Mutating a nanobody against cold shock-like protein CspA

The target is cold shock-like protein CspA from Bordetella parapertussis.

Target sequence: METGVVKWFNAEKGYGFITPEAGGKDLFAHFSEIQANGFKSLEENQRVSFVTAMGPKGPQATKIQIL

Starting nanobody, numbered sequentially rather than by an antibody scheme: QVQLVESGGGLVQAGGSLRLSCAASGRTDDILAMGWYRQAPGKQRELVAAIFFNDSIRYGDFVKGRFTISRGNAKNTVYLQMNSLSVEDTAVYYCAADDWDHVYRSRSPSDDYDYWGQGTQVTVSS

This is the structural model for those sequences.
């Protein structure tokens, strides 16, 4: 379980990137991984927890929870 | 490169149904998302529906269960089933797609989509 801050998220397109607090490259974040009820979205500068996994084209954040 | 070709638009009476198709060709295995956008005269382009690499779906607020996006068996074609149409649904409907490579290379916000079709007119008469 890692933590990070939302760098940006486009609510219409349903994806964006998270900057890990521990360092390293920004991670792709897709709305389908957001653990929320209703419309799944993130906002710039929200603090989140997540699990890093390899996605189709590189590392991504999974099991994303807004803190 | 990806090419997108829409079909299925036309004139329909209020309360009626219409089914739009969008066929993708070219480098289709790099598509992150495919979907439908619409633009009426004097209005901003707005999301109708999008289907993603993992088959998750996102709808625009105005859809309210009236439209359904789906993917064909070959995954290169998406459909938009439009039911309970009203005059306010009159617009040009565009197929659009985003490319994985562009998203990962930029890693920054983008308001534009990587690929667009020519658009198909939907006109709803009262």
């Amino acid at each position: 379980m890692e933590t990070g801050v939302v760098k940006w998220f486009n609510a219409e397109k349903g994806y964006g990137f998270i900057t890990p607090e521990a360092g390293g490259k920004d991670l792709f974040a897709h709305f389908s991984e957001i653990q929320a009820n209703g419309f799944k979205s993130l906002e710039e500068n929200q603090r989140v927890s997540f699990v890093t996994a390899m996605g189709p084209k590189g590392p991504q954040a999974t099991k994303i929870q807004i803190l | 490169q990806v090419q997108l070709v829409e079909s299925g638009g036309g004139l329909v009476q209020a309360g009626g149904s219409l089914r739009l198709s969008c066929a993708a060709s070219g480098r289709t295995d790099d598509i992150l998302a495919m979907g439908w956008y619409r633009q009426a005269p004097g209005k901003q382009r707005e999301l109708v529906a999008a289907i993603f690499f993992n088959d998750s779906i996102r709808y625009g607020d105005f859809v309210k269960g009236r439209f359904t996006i789906s993917r064909g068996n070959a995954k290169n074609t998406v459909y938009l089933q439009m039911n309970s149409l009203s005059v306010e649904d009159t617009a040009v409907y565009y197929c659009a797609a985003d490319d994985w490579d562009h998203v990962y290379r930029s890693r920054s916000p983008s308001d534009d989509y990587d690929y667009w079709g020519q658009g198909t007119q939907v006109t709803v008469s009262s």

All structures and binding outcomes here are computational predictions, and none comes from an experiment.

Round 1 brings in Phe53Trp and Asp111Ser, and the binder is now predicted to bind the target far more readily. In the binder's CDR2 loop, Phe53 rests against target His30 and Pro56; the larger tryptophan keeps both and reaches Phe28 too. In CDR3, Asp111 has no steady partner, whereas serine makes a backbone hydrogen bond to target Lys13, though binder Phe52 and Ser110 lose their contacts with that lysine. Broader aromatic contact plausibly helps, but the mutations share the credit. This variant becomes the working design.

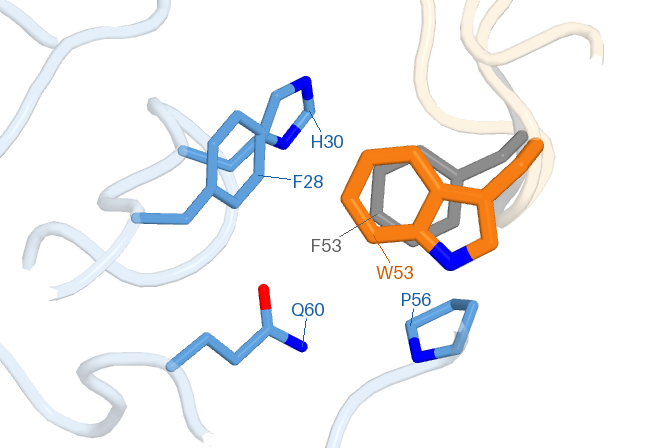
Phe53Trp, with the old side chain in gray, the new one in orange, and target Phe28, His30, Pro56 and Gln60 in blue. These views use one predicted model apiece and draw its polar contacts as dashes; the discussion ignores those that don't recur across predictions.

For round 2, the predicted verdict on Tyr104Trp with Asp112Leu is that binding probably worsens. Tryptophan keeps the tyrosine's contacts with target Phe17, Phe28 and Lys57 and adds Gly58 and Pro59, while Leu112 preserves a backbone hydrogen bond to target Lys13. Binder Arg107, however, ends up near target Lys25, where repulsion between positive charges may be a cost. The working design stays as it is.

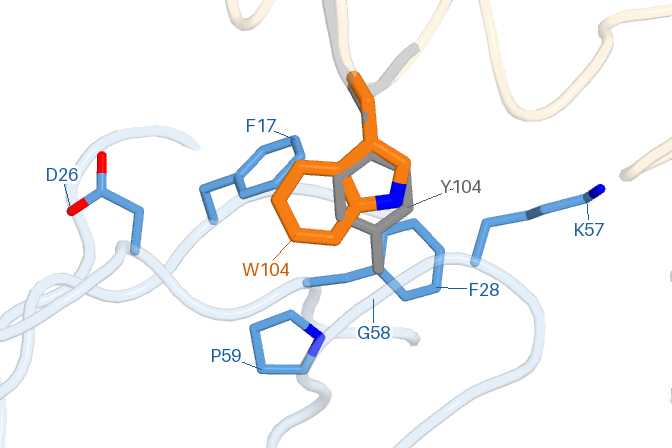
Tyr104Trp beside target Phe17, Phe28, Lys57, Gly58 and Pro59.

After Arg58Leu and Arg107Gly in round 3, modelled binding is about unchanged. Arg58 hydrogen-bonds to the backbone of target Ala11 and Lys40 and lies against Gly14, Phe31 and Phe39; leucine keeps only Phe31. Arg107 engages target Trp8, Phe17 and Asp26, while glycine merely grazes Trp8. Smaller shifts elsewhere go both ways, and the contacts do not explain why so much can be lost so cheaply. The pair is not adopted.

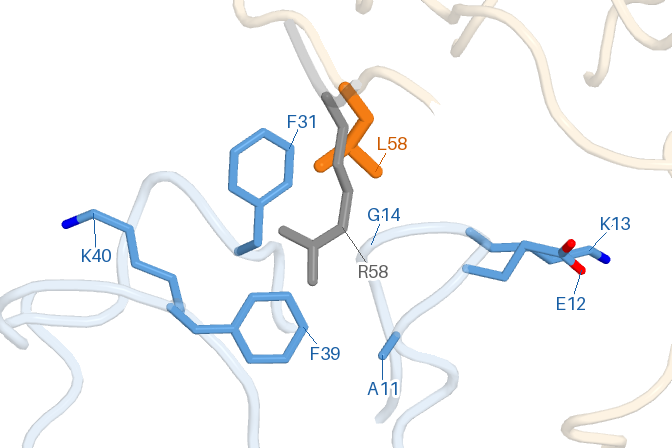
Arg58Leu near target Ala11, Gly14, Phe31, Phe39 and Lys40.

In round 4, the predicted affinity of the Arg107Asn variant comes out slightly ahead of the working design. Asparagine retains the backbone hydrogen bond to target Trp8 and the contact with Phe17. It adds a further hydrogen bond to Trp8 and bonds to Asp26, whose backbone the arginine held. A short, neutral amide seems to fit this spot a little better, even though binder Asp98 loses its salt bridge to target Lys13. Asn107 is carried forward.

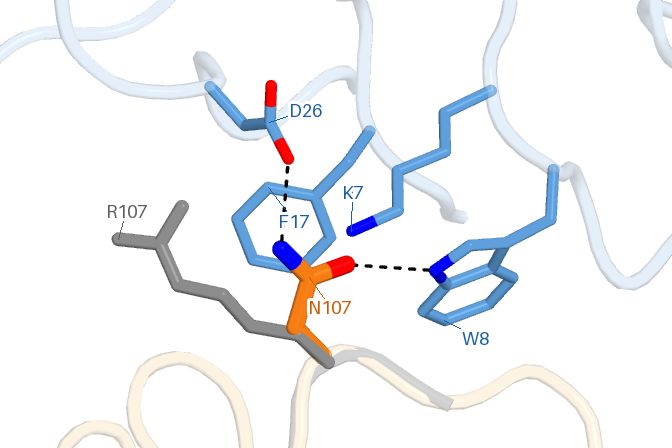
Arg107Asn among target Lys7, Trp8, Phe17 and Asp26.

Round 5 combines Phe52His, Arg58Leu and Tyr104Trp, and the binder is now expected to bind more readily. Phe52 leans on target His30 and Phe31; histidine gives up Phe31 but hydrogen-bonds to His30 and the Lys13 backbone. Leu58 again keeps only target Phe31. Trp104 trades the tyrosine's hydrogen bond to the target Pro59 backbone for close contact with Gly58 and Pro59, still covering Phe17 and Phe28. Binder Asp98 regains its salt bridge, and framework Tyr37 meets target Glu12.

Since Leu58 and Trp104 brought no gain in their earlier pairings, the polar ring of His52 is a tempting explanation, but it is not tested alone. All three join the working design.

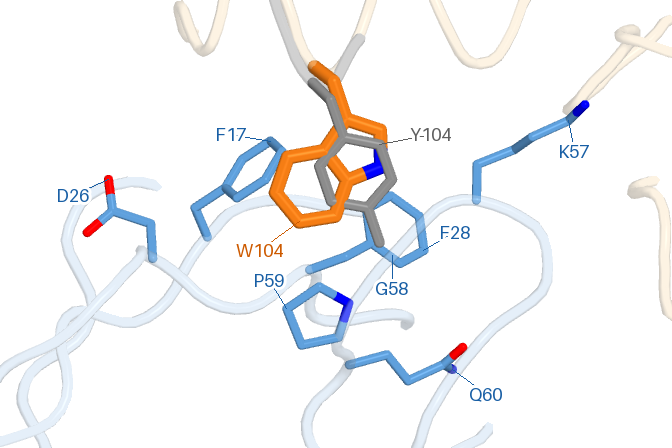
Tyr104Trp with target Phe17, Asp26, Phe28 and the stretch from Lys57 to Gln60.

The computed verdict on round 6, with Trp53Gln, Val103Ile and Pro109Ile, is much weaker binding. Gln53 leaves target Phe28 and His30 and only brushes Pro56. Ile109 loses proline's snug fit against target Trp8 and its backbone hydrogen bond to Asn10, although binder Ser110 picks up both residues. Ile103 touches target Tyr15, Phe17 and Phe28 just as valine does. Poorer ring contacts at 53 and 109 are the likeliest cause, and all three mutations are dropped.

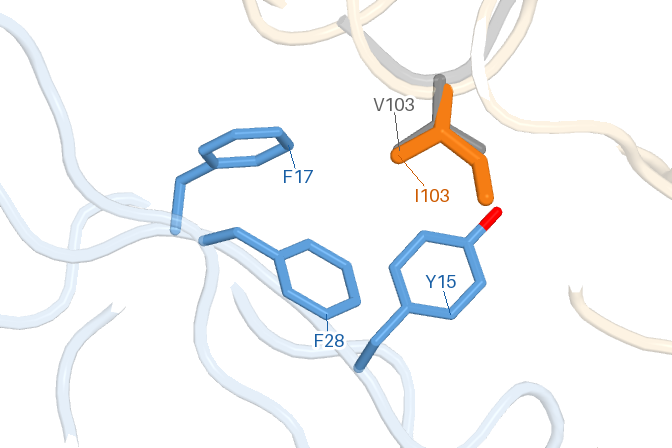
Val103Ile facing target Tyr15, Phe17 and Phe28.

After His52Tyr, Ser108Arg and Asp112Leu in round 7, predicted binding is reduced. Tyr52 still bonds to the target Lys13 backbone and reaches Phe31, but the hydrogen bond to His30 disappears, and binder Ser56 slips off Phe31. Position 108 only skims target Trp8 either way, and 112 keeps its backbone bond. The missing His30 bond may matter, as may the added positive charge. None of the three is kept.

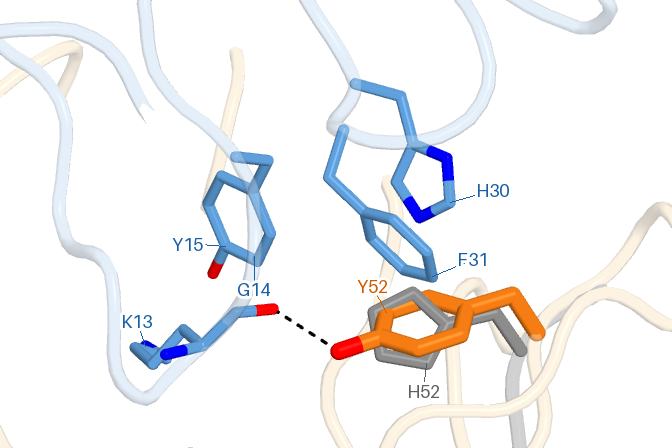
His52Tyr beside target Lys13, Gly14, Tyr15, His30 and Phe31.

In round 8, the modelled affinity of the Asn54Asp, Asn107Gly and Asp112Gly variant falls behind the working design. Asp54 loses asparagine's hydrogen bond to target Ser32. Gly107 abandons target Lys7, Phe17 and Asp26 and hardly reaches Trp8, while Gly112 keeps the backbone bond to Lys13. The losses at either 54 or 107 could be responsible, though glycine at 107 was tolerated in round 3. The working design stands.

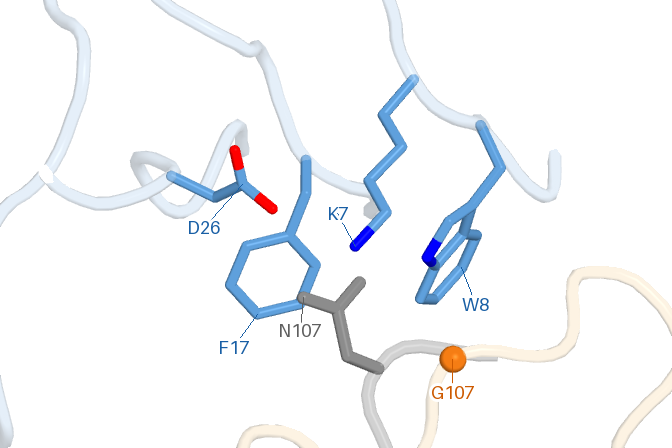
Asn107Gly among target Lys7, Trp8, Phe17 and Asp26.

Round 9 tries Asn54Asp, His102Lys and Ser108Arg, and the prediction is that the binder probably binds less readily. Position 102 has no steady target contact before or after, and 108 stays at the fringe of target Trp8. Asp54 again forfeits the bond to target Ser32, and binder Val103 loses target Phe28. The repeat suggests that position 54 prefers the amide, which can donate a hydrogen bond where aspartate cannot. These mutations are set aside.

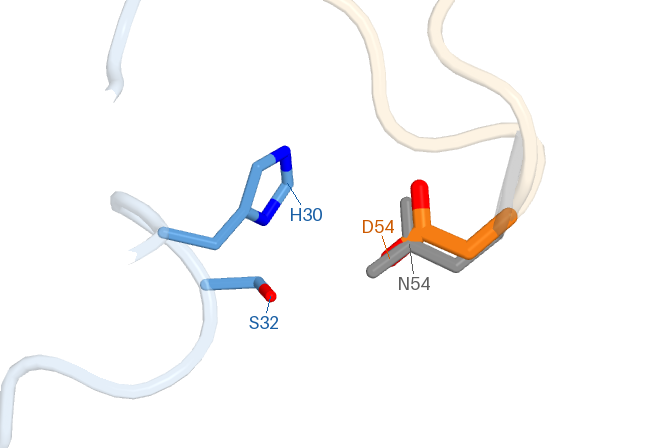
Asn54Asp next to target His30 and Ser32.

For Asp112Leu alone, in round 10, the verdict is that predicted binding holds steady. The hydrogen bond to target Lys13 runs through the binder's backbone, which is presumably why an acidic side chain can give way to a greasy one with little effect. The working design keeps Asp112.

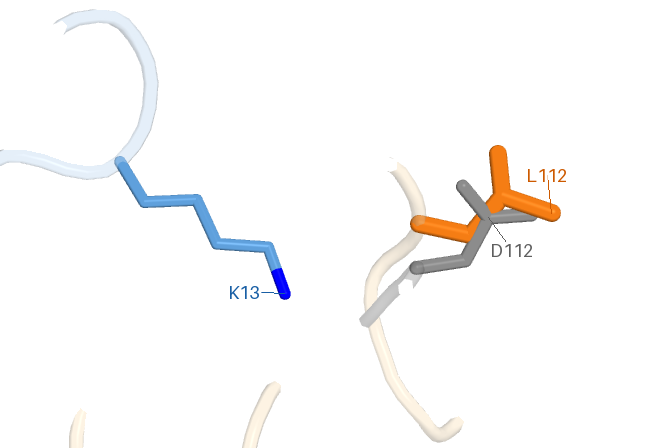
Asp112Leu beside target Lys13.

After Leu58Met and Tyr113Lys in round 11, computed binding is essentially unchanged. Methionine extends from target Phe31 to Lys13 and Gly14. Meanwhile Lys113 loses the tyrosine's contact with target Lys13, and binder His52 loses its bond to that residue's backbone. Gains and losses may cancel, or both may be small. Neither mutation is carried forward.

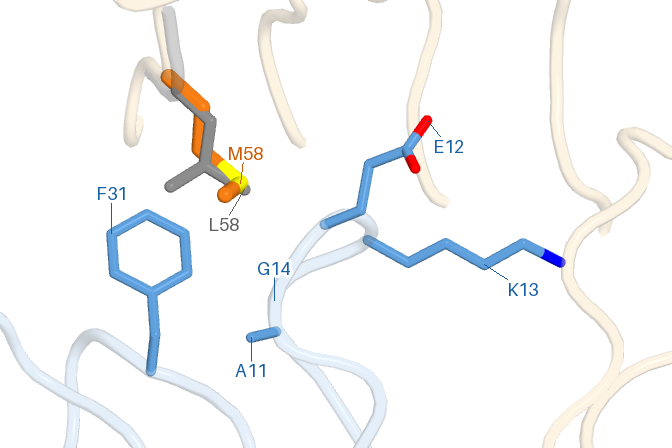
Leu58Met near target Ala11, Glu12, Lys13, Gly14 and Phe31.

In round 12, the predicted affinity of the Asp98Tyr variant comes out about even with the working design. Tyrosine lies against target Lys13 but gives up aspartate's salt bridge to it and the hydrogen bond to Tyr15. Nearby binder acids appear to compensate: Asp112 and Asp114 now pair with Lys13, and Asp112 bonds to Tyr15. Asp98 stays.

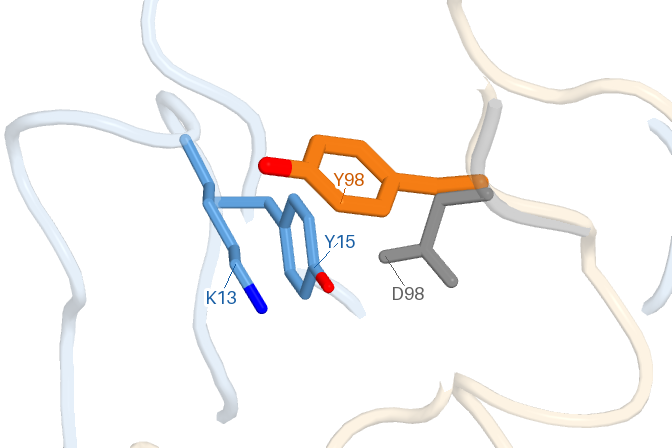
Asp98Tyr with target Lys13 and Tyr15.

Round 13 introduces Asn107Gln and Tyr113Phe, and the binder is expected to bind much as before. Glutamine loses asparagine's side-chain bonds to target Trp8 and Asp26, but makes backbone bonds to Lys7 and Trp8 and still touches Phe17. Phe113 sits against target Lys13 as tyrosine does, suggesting that the ring is enough for this contact. The working design is unchanged.

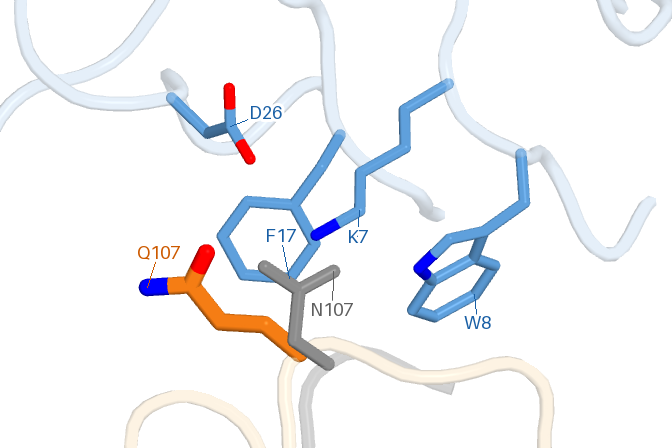
Asn107Gln among target Lys7, Trp8, Phe17 and Asp26.

For round 14, the modelled verdict on Ile57Thr with Tyr113Phe is that binding probably worsens. Either residue at 57 only grazes target Phe31, and Phe113 again keeps its contact with target Lys13. The contacts offer no clear explanation, and the pair is left out.

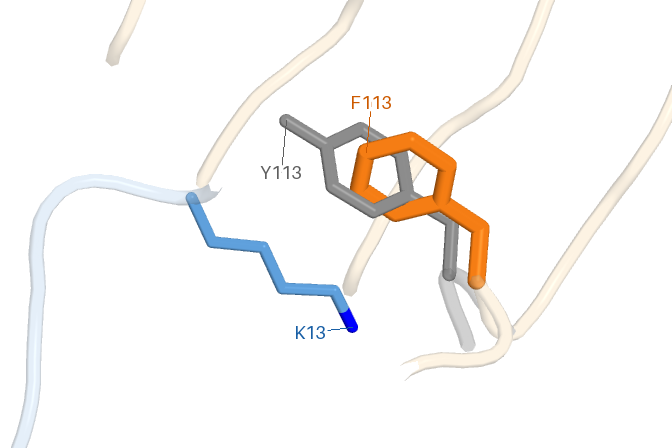
Tyr113Phe beside target Lys13.

The best design overall is the one from round 5, carrying Phe52His, Phe53Trp, Arg58Leu, Tyr104Trp, Arg107Asn and Asp111Ser. It is predicted to bind far better than the starting nanobody, and its interface is modelled with confidence.

Final sequence: QVQLVESGGGLVQAGGSLRLSCAASGRTDDILAMGWYRQAPGKQRELVAAIHWNDSILYGDFVKGRFTISRGNAKNTVYLQMNSLSVEDTAVYYCAADDWDHVWRSNSPSSDYDYWGQGTQVTVSS

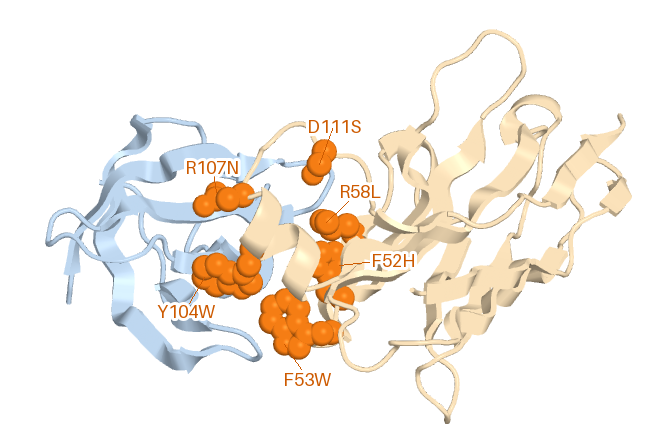
The final complex, with the target in pale blue, the binder in pale orange, and side chains that differ from the start as orange spheres.

The predictions favor a binder that covers CspA's exposed rings with aromatic and nonpolar side chains. Binder Trp53 lies over target Phe28, His30 and Pro56; binder Leu32, Trp100, Val103 and Trp104 share the patch formed by Tyr15, Phe17 and Phe28; and binder Pro109 meets Trp8. Around this core they favor compact hydrogen-bonding residues: histidine at 52 for target His30, asparagine at 54 for Ser32, and an amide at 107 for Trp8. Binder Asp30 and Asp98 answer target Lys57 and Lys13 respectively, though neighboring acids seem able to stand in for Asp98.

Binder positions 58, 112 and 113 look more forgiving. The changes to avoid, each seen only alongside other mutations, are removing the rings at 53 and 109, replacing His52 with tyrosine, and putting aspartate at 54.